Client: The target is a cyclase from Bacteroidota, possibly just one domain: MNVIVKVSMANYDKWKEAFDNHTERATICDESKTTVGKVTDTSCIVMLYDVDMQGMQELMGSEFMINLSKEMQIINEEMHSFSPLQP

The starting nanobody, numbered sequentially like the target, is: QLQLVESGGGLVQPGGSLRLSCEASGFTSDVSGSYWYRQAPGKQRELVAFISFRGRPVYADSVKGRFTISRDNAKNTVYLQMNSLRPEDTAIYYCAKFYFTESLFDTYWGKGTPVTVSS

Consultant: All structures and binding effects here are computed predictions, not measurements.

Client: The first round is Asp106→Val in the binder's CDR3, with no reliable starting contacts to go on. Would binding suffer?

Consultant: Yes, predicted binding suffers, so the start remains the incumbent. Neither version docks convincingly, which leaves the cause unclear.

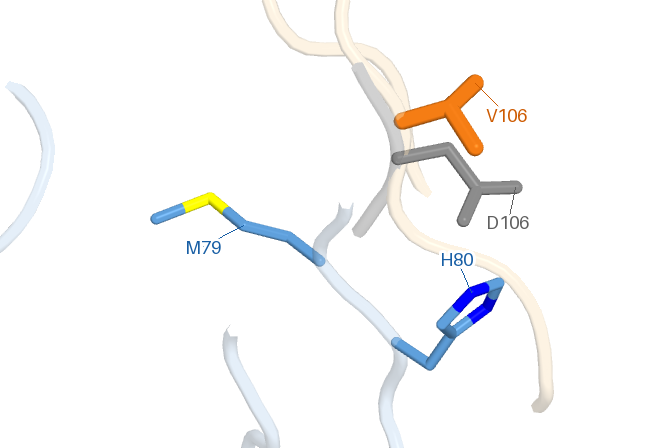
Asp106→Val, with the old side chain gray, the new one orange, and target Met79 and His80 blue. Each close-up shows one of several predicted models, with close polar atoms joined by dashes; the description keeps to bonds found in a majority of the models.

Client: Should Phe100→Asn/Leu104→Tyr/Phe105→His/Asp106→Asn, in that same unplaced loop, be avoided?

Consultant: Yes, modelled binding drops. CDR3 gives up hydrophobic side chains, but without a dependable pose that is only a possible cause.

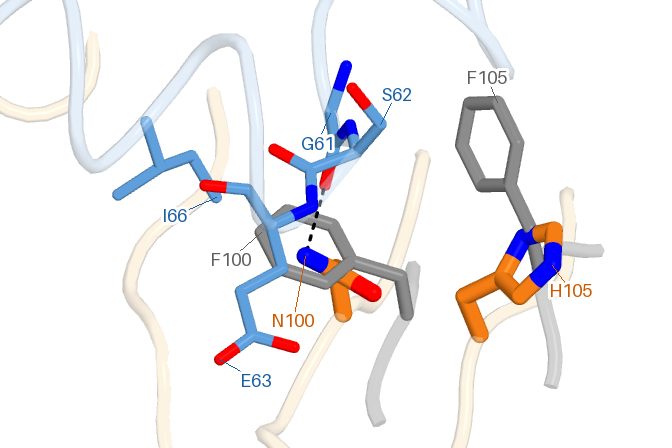
Phe105→His and Phe100→Asn, with the old binder laid onto the new pose, near target Gly61, Glu63 and Ile66.

Client: With Val31→Ile/Phe50→Ile/Phe98→Leu/Ser103→Asp, spanning all three CDRs, does the binder become less sticky?

Consultant: Yes, it is predicted to be less sticky. There are still no trustworthy contacts to explain why.

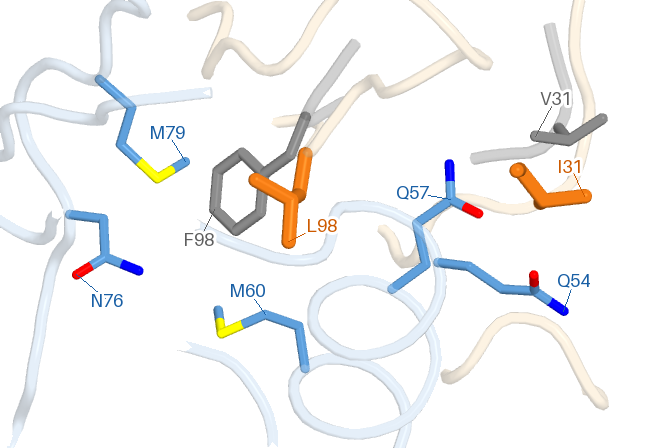
Phe98→Leu and Val31→Ile near target Gln57, Met60, Asn76 and Met79.

Client: Suppose I claim that Phe105→Val alone, in CDR3, makes a better binder. Do you agree?

Consultant: I agree: it binds better in the prediction and becomes the incumbent. A credible pose appears, with Val105 against target Val3, Met53, Met79, His80 and Ser81, and a hydrogen bond joining its backbone to Ser81's. Compact valine probably fits this largely hydrophobic patch where the ring cannot.

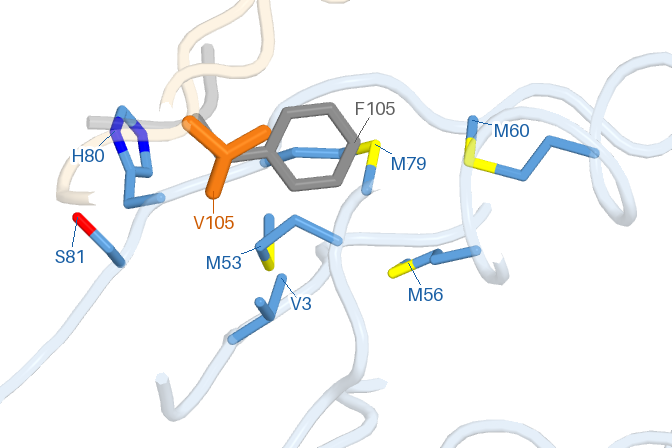
Phe105→Val among target Val3, Met53, Met79, His80 and Ser81.

Client: In CDR2, Phe50 rests on target Gly61 and Ile66, while Phe53 has no consistent partner. Binder Ser32 and Glu102 graze target Gln57 and Met1, respectively. Would you expect Ser32→Thr/Phe50→Leu/Phe53→Leu/Glu102→Arg to loosen the hold?

Consultant: Yes, the modelled hold loosens and the pose becomes uncertain. Losing Phe50's broad ring against the target helix may contribute.

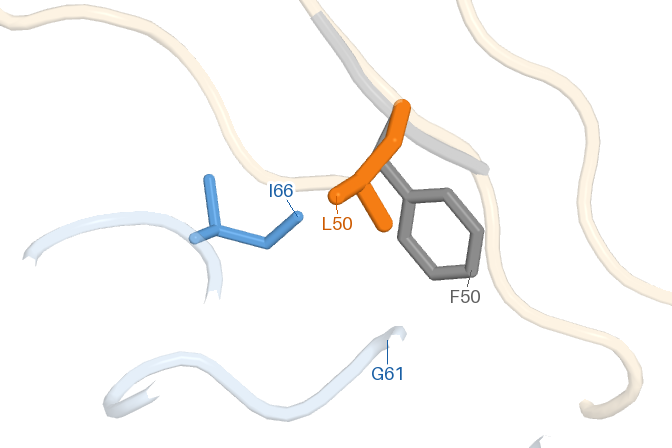
Phe50→Leu, laid onto the earlier design's pose, beside target Gly61 and Ile66.

Client: CDR3's Leu104 brushes target Met1 and Ser81. Is Leu104→Lys beneficial, detrimental or neutral?

Consultant: About neutral, as computed, so leucine stays. Lysine just skims Ser81, suggesting an exposed position that tolerates charge.

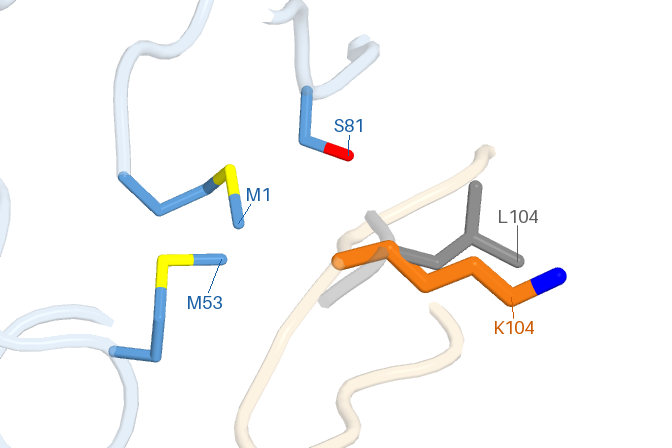
Leu104→Lys near target Met1, Met53 and Ser81.

Client: In CDR3, Glu102 and Ser103 graze target Met1, Ser103 also Ser81, and Val105 occupies its patch. Thr107 lies against target Glu78 and hydrogen-bonds to Met79's backbone. Would binding suffer with Glu102→Met/Ser103→Leu/Val105→Ile/Thr107→Val?

Consultant: Yes, predicted binding suffers badly, and no reliable pose survives. Isoleucine may overfill the patch, and valine lacks threonine's hydroxyl, but neither effect is isolated.

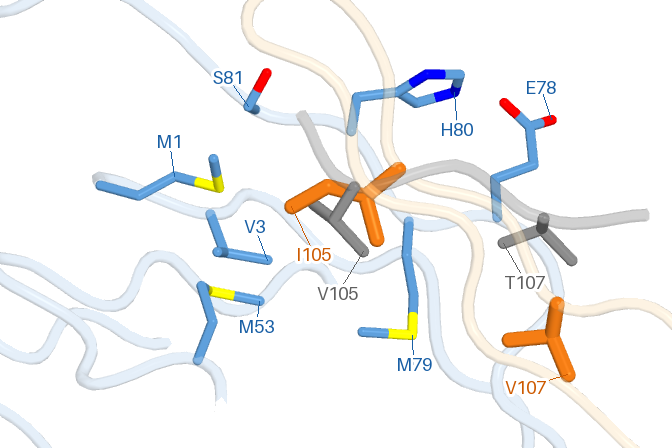
Val105→Ile and Thr107→Val near target Val3, Met53, Glu78 and Met79.

Client: CDR3's Phe100 lies against target Met53, Met56, Gln57, Met60 and Met79, and Thr107 has that hydrogen bond. Should Phe100→Ile/Thr107→Ala be avoided?

Consultant: No, it greatly boosts predicted binding, and both substitutions carry forward. Ile100 keeps the methionines, reaches target Val3 and hydrogen-bonds through its backbone to Gln57. Ala107 sits against target Glu78 and Met79 without threonine's bond.

Binder Val31 and Phe98's backbone also engage Gln57, and Trp109 bonds to target Asn76's backbone, although Val105 loses Met53 and its Ser81 bond. The smaller pair may let the loop settle more snugly.

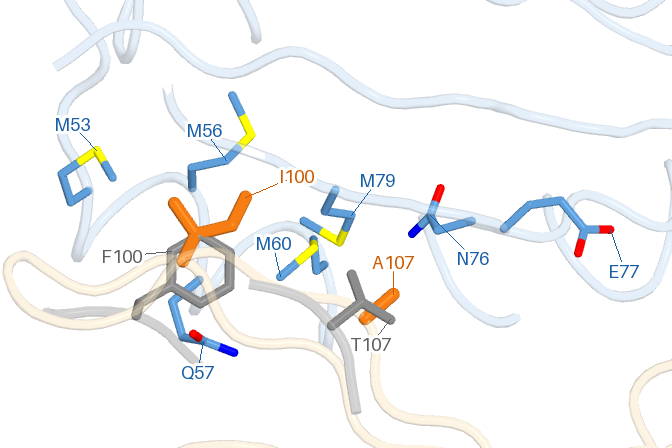
Phe100→Ile/Thr107→Ala among target Met53, Met56, Gln57, Met60 and Met79.

Client: CDR2's Val58 meets target Ile66. Binder Phe98 covers target Met60, Asn76 and Met79, Tyr99 grazes Gln57, Met60 and Met79, and Val105 lies on the target's strands. Is Val58→Trp/Phe98→Thr/Tyr99→His/Val105→Leu less sticky?

Consultant: Yes, far less sticky by prediction, with no settled pose. Crowding at binder positions 58 or 105, or losing the ring at 98, could be responsible.

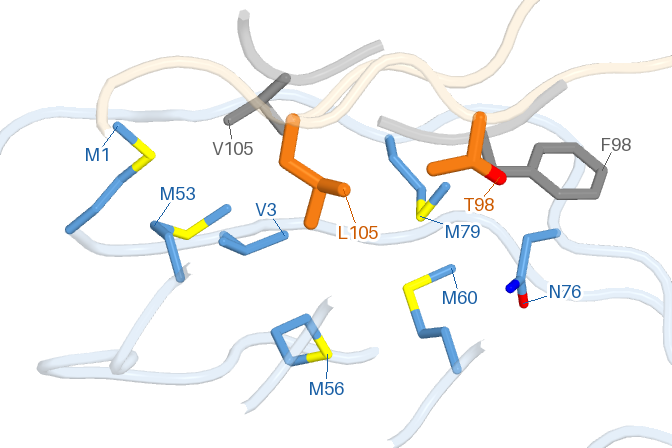
Val105→Leu and Phe98→Thr near target Val3, Met60, Asn76 and Met79.

Client: Binder Val31 and Phe98 engage target Gln57, Asp106 brushes Met79, and Ala107 meets Glu78 and Met79. My claim is that Val31→Ser/Phe98→Ile/Asp106→Ile/Ala107→Met beats the incumbent. Agree or disagree?

Consultant: Disagree; modelled binding is worse, and the pose shifts. Despite new backbone hydrogen bonds from Ser31 and Met107, Ile98 loses target Asn76 and Gln57, Ile100 loses target Val3 and Met56, and Tyr35 leaves target Ile66. The losses apparently outweigh the gains.

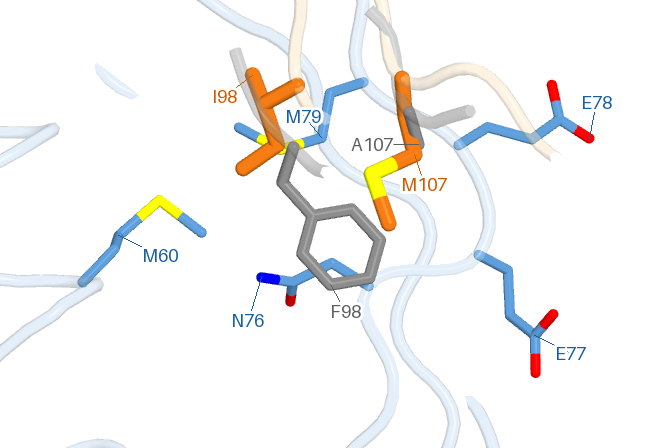
Phe98→Ile and Ala107→Met near target Met60, Asn76, Glu78 and Met79.

Client: With Val58 on target Ile66 and Phe98 on target Met60, Asn76 and Met79, would Val58→Trp/Phe98→Trp loosen the hold?

Consultant: Yes, the predicted hold loosens sharply, and docking becomes unreliable. Tryptophan is probably too bulky at one or both sites.

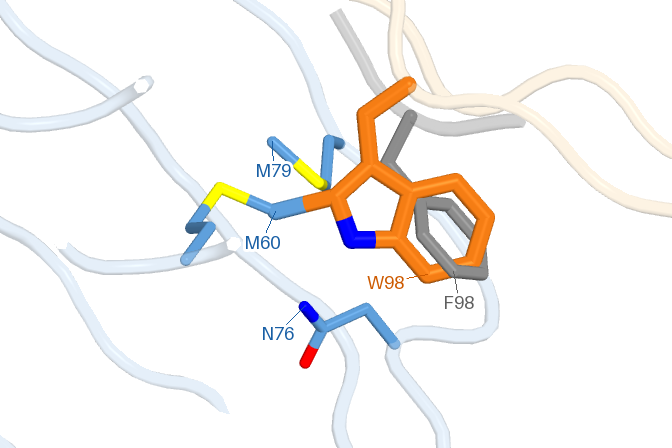
Phe98→Trp beside target Met60, Asn76 and Met79.

Client: Binder Ser32 skims target Gln57, Thr101 skims Met1, Met53 and Gln57, and Asp106 skims Met79. CDR2's Arg56 has no regular partner. Which label fits Ser32→Arg/Arg56→Ser/Thr101→Ser/Asp106→Thr?

Consultant: Strongly detrimental in the prediction, leaving no credible pose. Such faint contacts do not explain so large a drop.

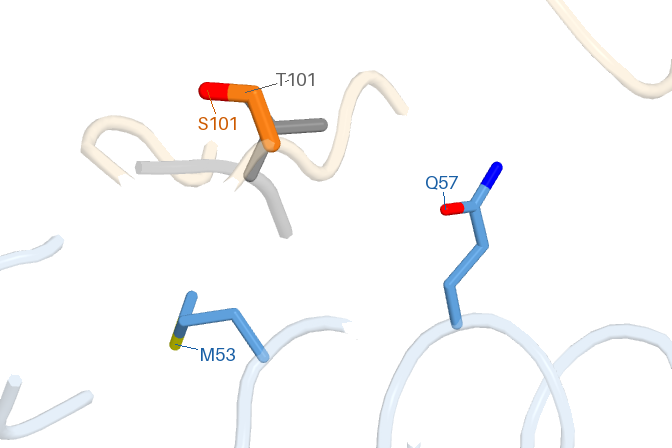
Thr101→Ser near target Met53 and Gln57.

Client: Arg56 is still unpartnered, Val58 meets target Ile66, Phe98 lies on target Met60, Asn76 and Met79, and Asp106 grazes Met79. Would binding suffer with Arg56→Lys/Val58→Asp/Phe98→Tyr/Asp106→Arg?

Consultant: No, predicted binding improves, making this the incumbent. Lys56 forms a salt bridge with target Glu63, and Asp58 forms one with target Lys70 while keeping Ile66. Tyr98 retains the ring's packing and trades the Gln57 bond for one to Asn76's backbone, which binder Trp109 relinquishes. Arg106 stays peripheral. Matching the helix's charges plausibly helps, though no single substitution can take credit.

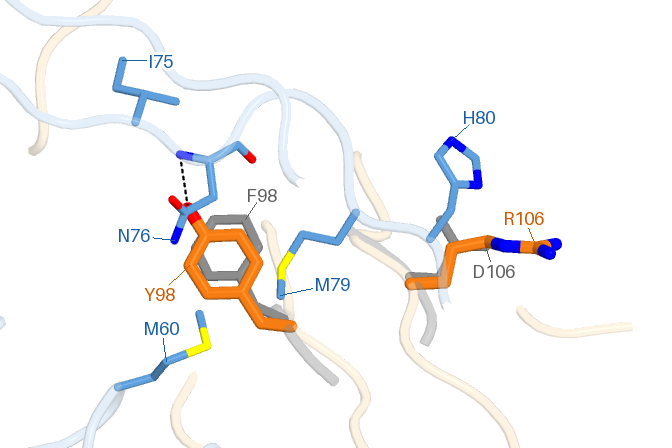
Phe98→Tyr and Asp106→Arg near target Met60, Asn76, Met79 and His80.

Client: Binder Phe50 touches target Ile66, Tyr98 bonds to Asn76, Leu104 brushes Met1 and Ser81, and Ala107 meets Glu78 and Met79. Should Phe50→Tyr/Tyr98→Asn/Leu104→Trp/Ala107→Gln be avoided?

Consultant: Yes, computed binding drops steeply. Tyr50 and Trp104 keep the same partners and Gln107 adds target Asn76, but Asn98 loses it. Binder Tyr35 also loses Ile66, and Ile100 its Gln57 bond. Removing the ring at 98 is a likely contributor.

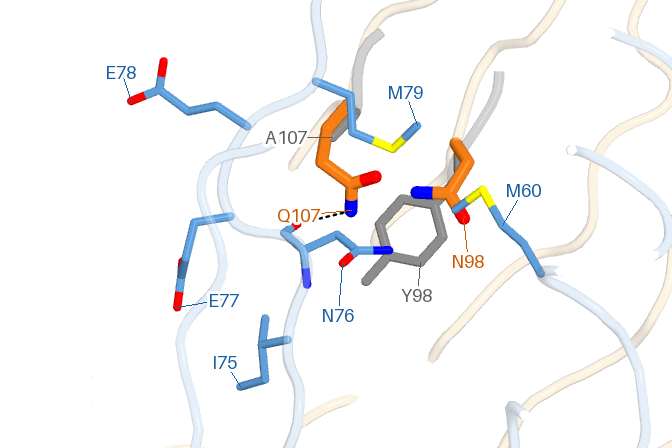
Ala107→Gln and Tyr98→Asn near target Met60, Asn76, Glu78 and Met79.

Client: CDR3's Thr101 only just reaches target Met53. Does Thr101→Asn make the binder less sticky?

Consultant: No, it is predicted to be about equally sticky, so threonine stays. Asparagine makes the same glancing contact. Tyr98's bond to target Asn76 disappears, suggesting that bond is dispensable.

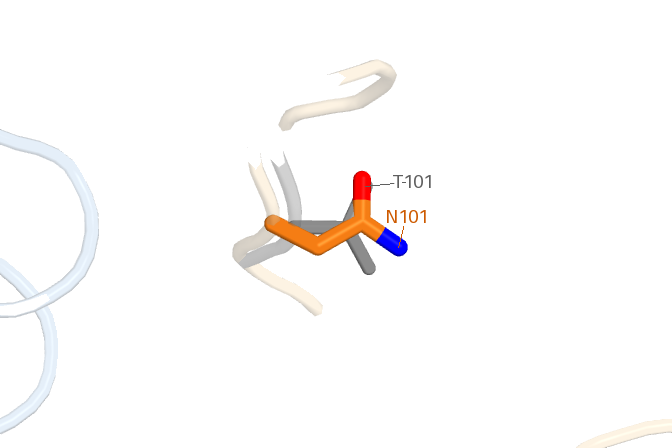
Thr101→Asn, with no target residue close enough to draw.

Client: CDR3's Tyr99 now has no lasting target contact. I claim Tyr99→Thr binds better than the incumbent. Do you agree?

Consultant: Yes, modelled binding is better, and the substitution is kept. Thr99 merely grazes target Gln57, while binder Glu102 settles against Met53 and Ala107 loses Met79. The benefit may be indirect, through the loop's shape.

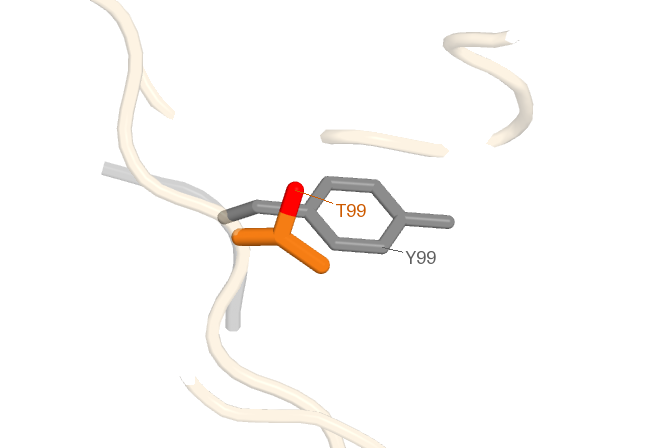
Tyr99→Thr, with no target residue near enough to show.

Client: Lys56 pairs with target Glu63, Tyr59's backbone bonds to target Lys70, and Arg106 skims target Met79 and His80. CDR1's Asp30 lacks a stable partner. Would you expect Asp30→Asn/Lys56→Ser/Tyr59→Ser/Arg106→Trp to loosen the hold?

Consultant: Yes, the computed hold loosens greatly, and the pose is no longer dependable. Serine cannot make the Glu63 salt bridge, which may be part of the cost.

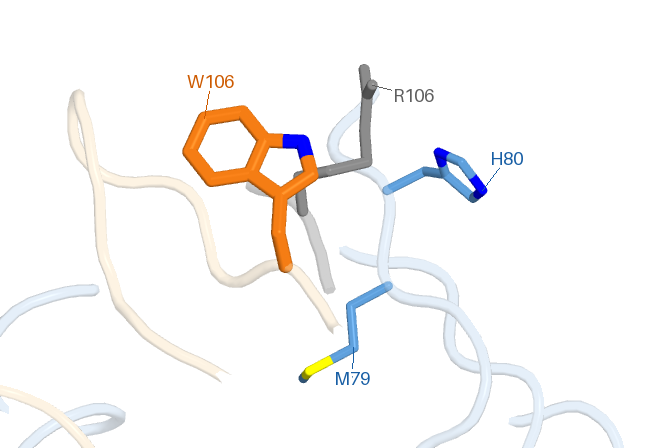
Arg106→Trp beside target Met79 and His80.

Client: Thr101 brushes target Met53, and Ala107 rests on target Glu78. Is Thr101→Lys/Ala107→Gly beneficial, detrimental or neutral?

Consultant: Highly detrimental by prediction, with no convincing pose. Glycine removes a packing methyl and may slacken the loop, though lysine could also be at fault.

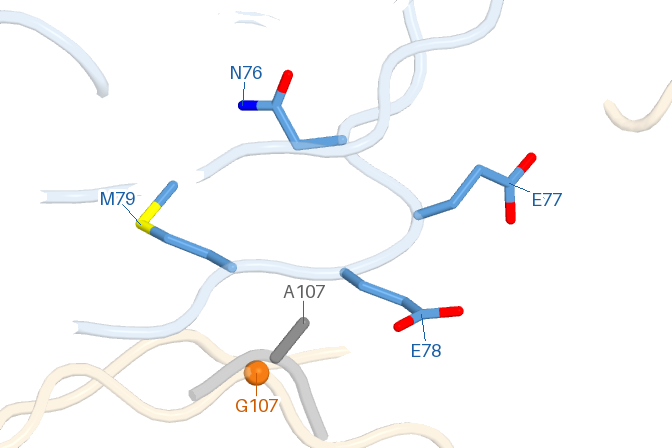
Ala107→Gly beside target Asn76, Glu77, Glu78 and Met79.

Client: Which design is best overall?

Consultant: The one carrying Arg56→Lys/Val58→Asp/Phe98→Tyr/Tyr99→Thr/Phe100→Ile/Phe105→Val/Asp106→Arg/Thr107→Ala. It has a confidently modelled interface and is predicted to bind far better than the start: QLQLVESGGGLVQPGGSLRLSCEASGFTSDVSGSYWYRQAPGKQRELVAFISFRGKPDYADSVKGRFTISRDNAKNTVYLQMNSLRPEDTAIYYCAKYTITESLVRAYWGKGTPVTVSS

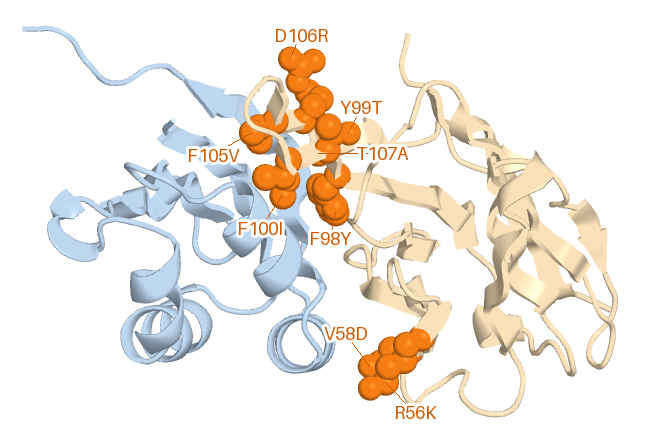
The final complex, with the target pale blue, the binder pale orange and side chains that differ from the start as orange spheres.

Client: What does this target want from a binder?

Consultant: The predictions favor compact hydrophobic CDR3 residues on its methionine-rich surface: Ile100 against target Met53, Met56, Met60 and Met79, and Val105 against target Val3, Met53 and the Met79–Ser81 strand. They also favor phenylalanine or tyrosine at binder position 98 and alanine at 107.

Around that core, they favor complementary charges, with Lys56 facing target Glu63 and Asp58 facing target Lys70. Binder Tyr35 and Phe50 cover target Ile66. Framework Tyr37, Arg45 and Trp109, never varied, meet target Ile75, with Arg45 also pairing with Glu77. Threonine does better than tyrosine at binder position 99, despite hardly touching the target.

The predictions discourage side chains larger than valine at 105, tryptophan at 58 or 98, removing the ring at 50 or 98, and glycine at 107. Most of this advice comes from grouped substitutions; only Phe105→Val and Tyr99→Thr show a predicted gain on their own.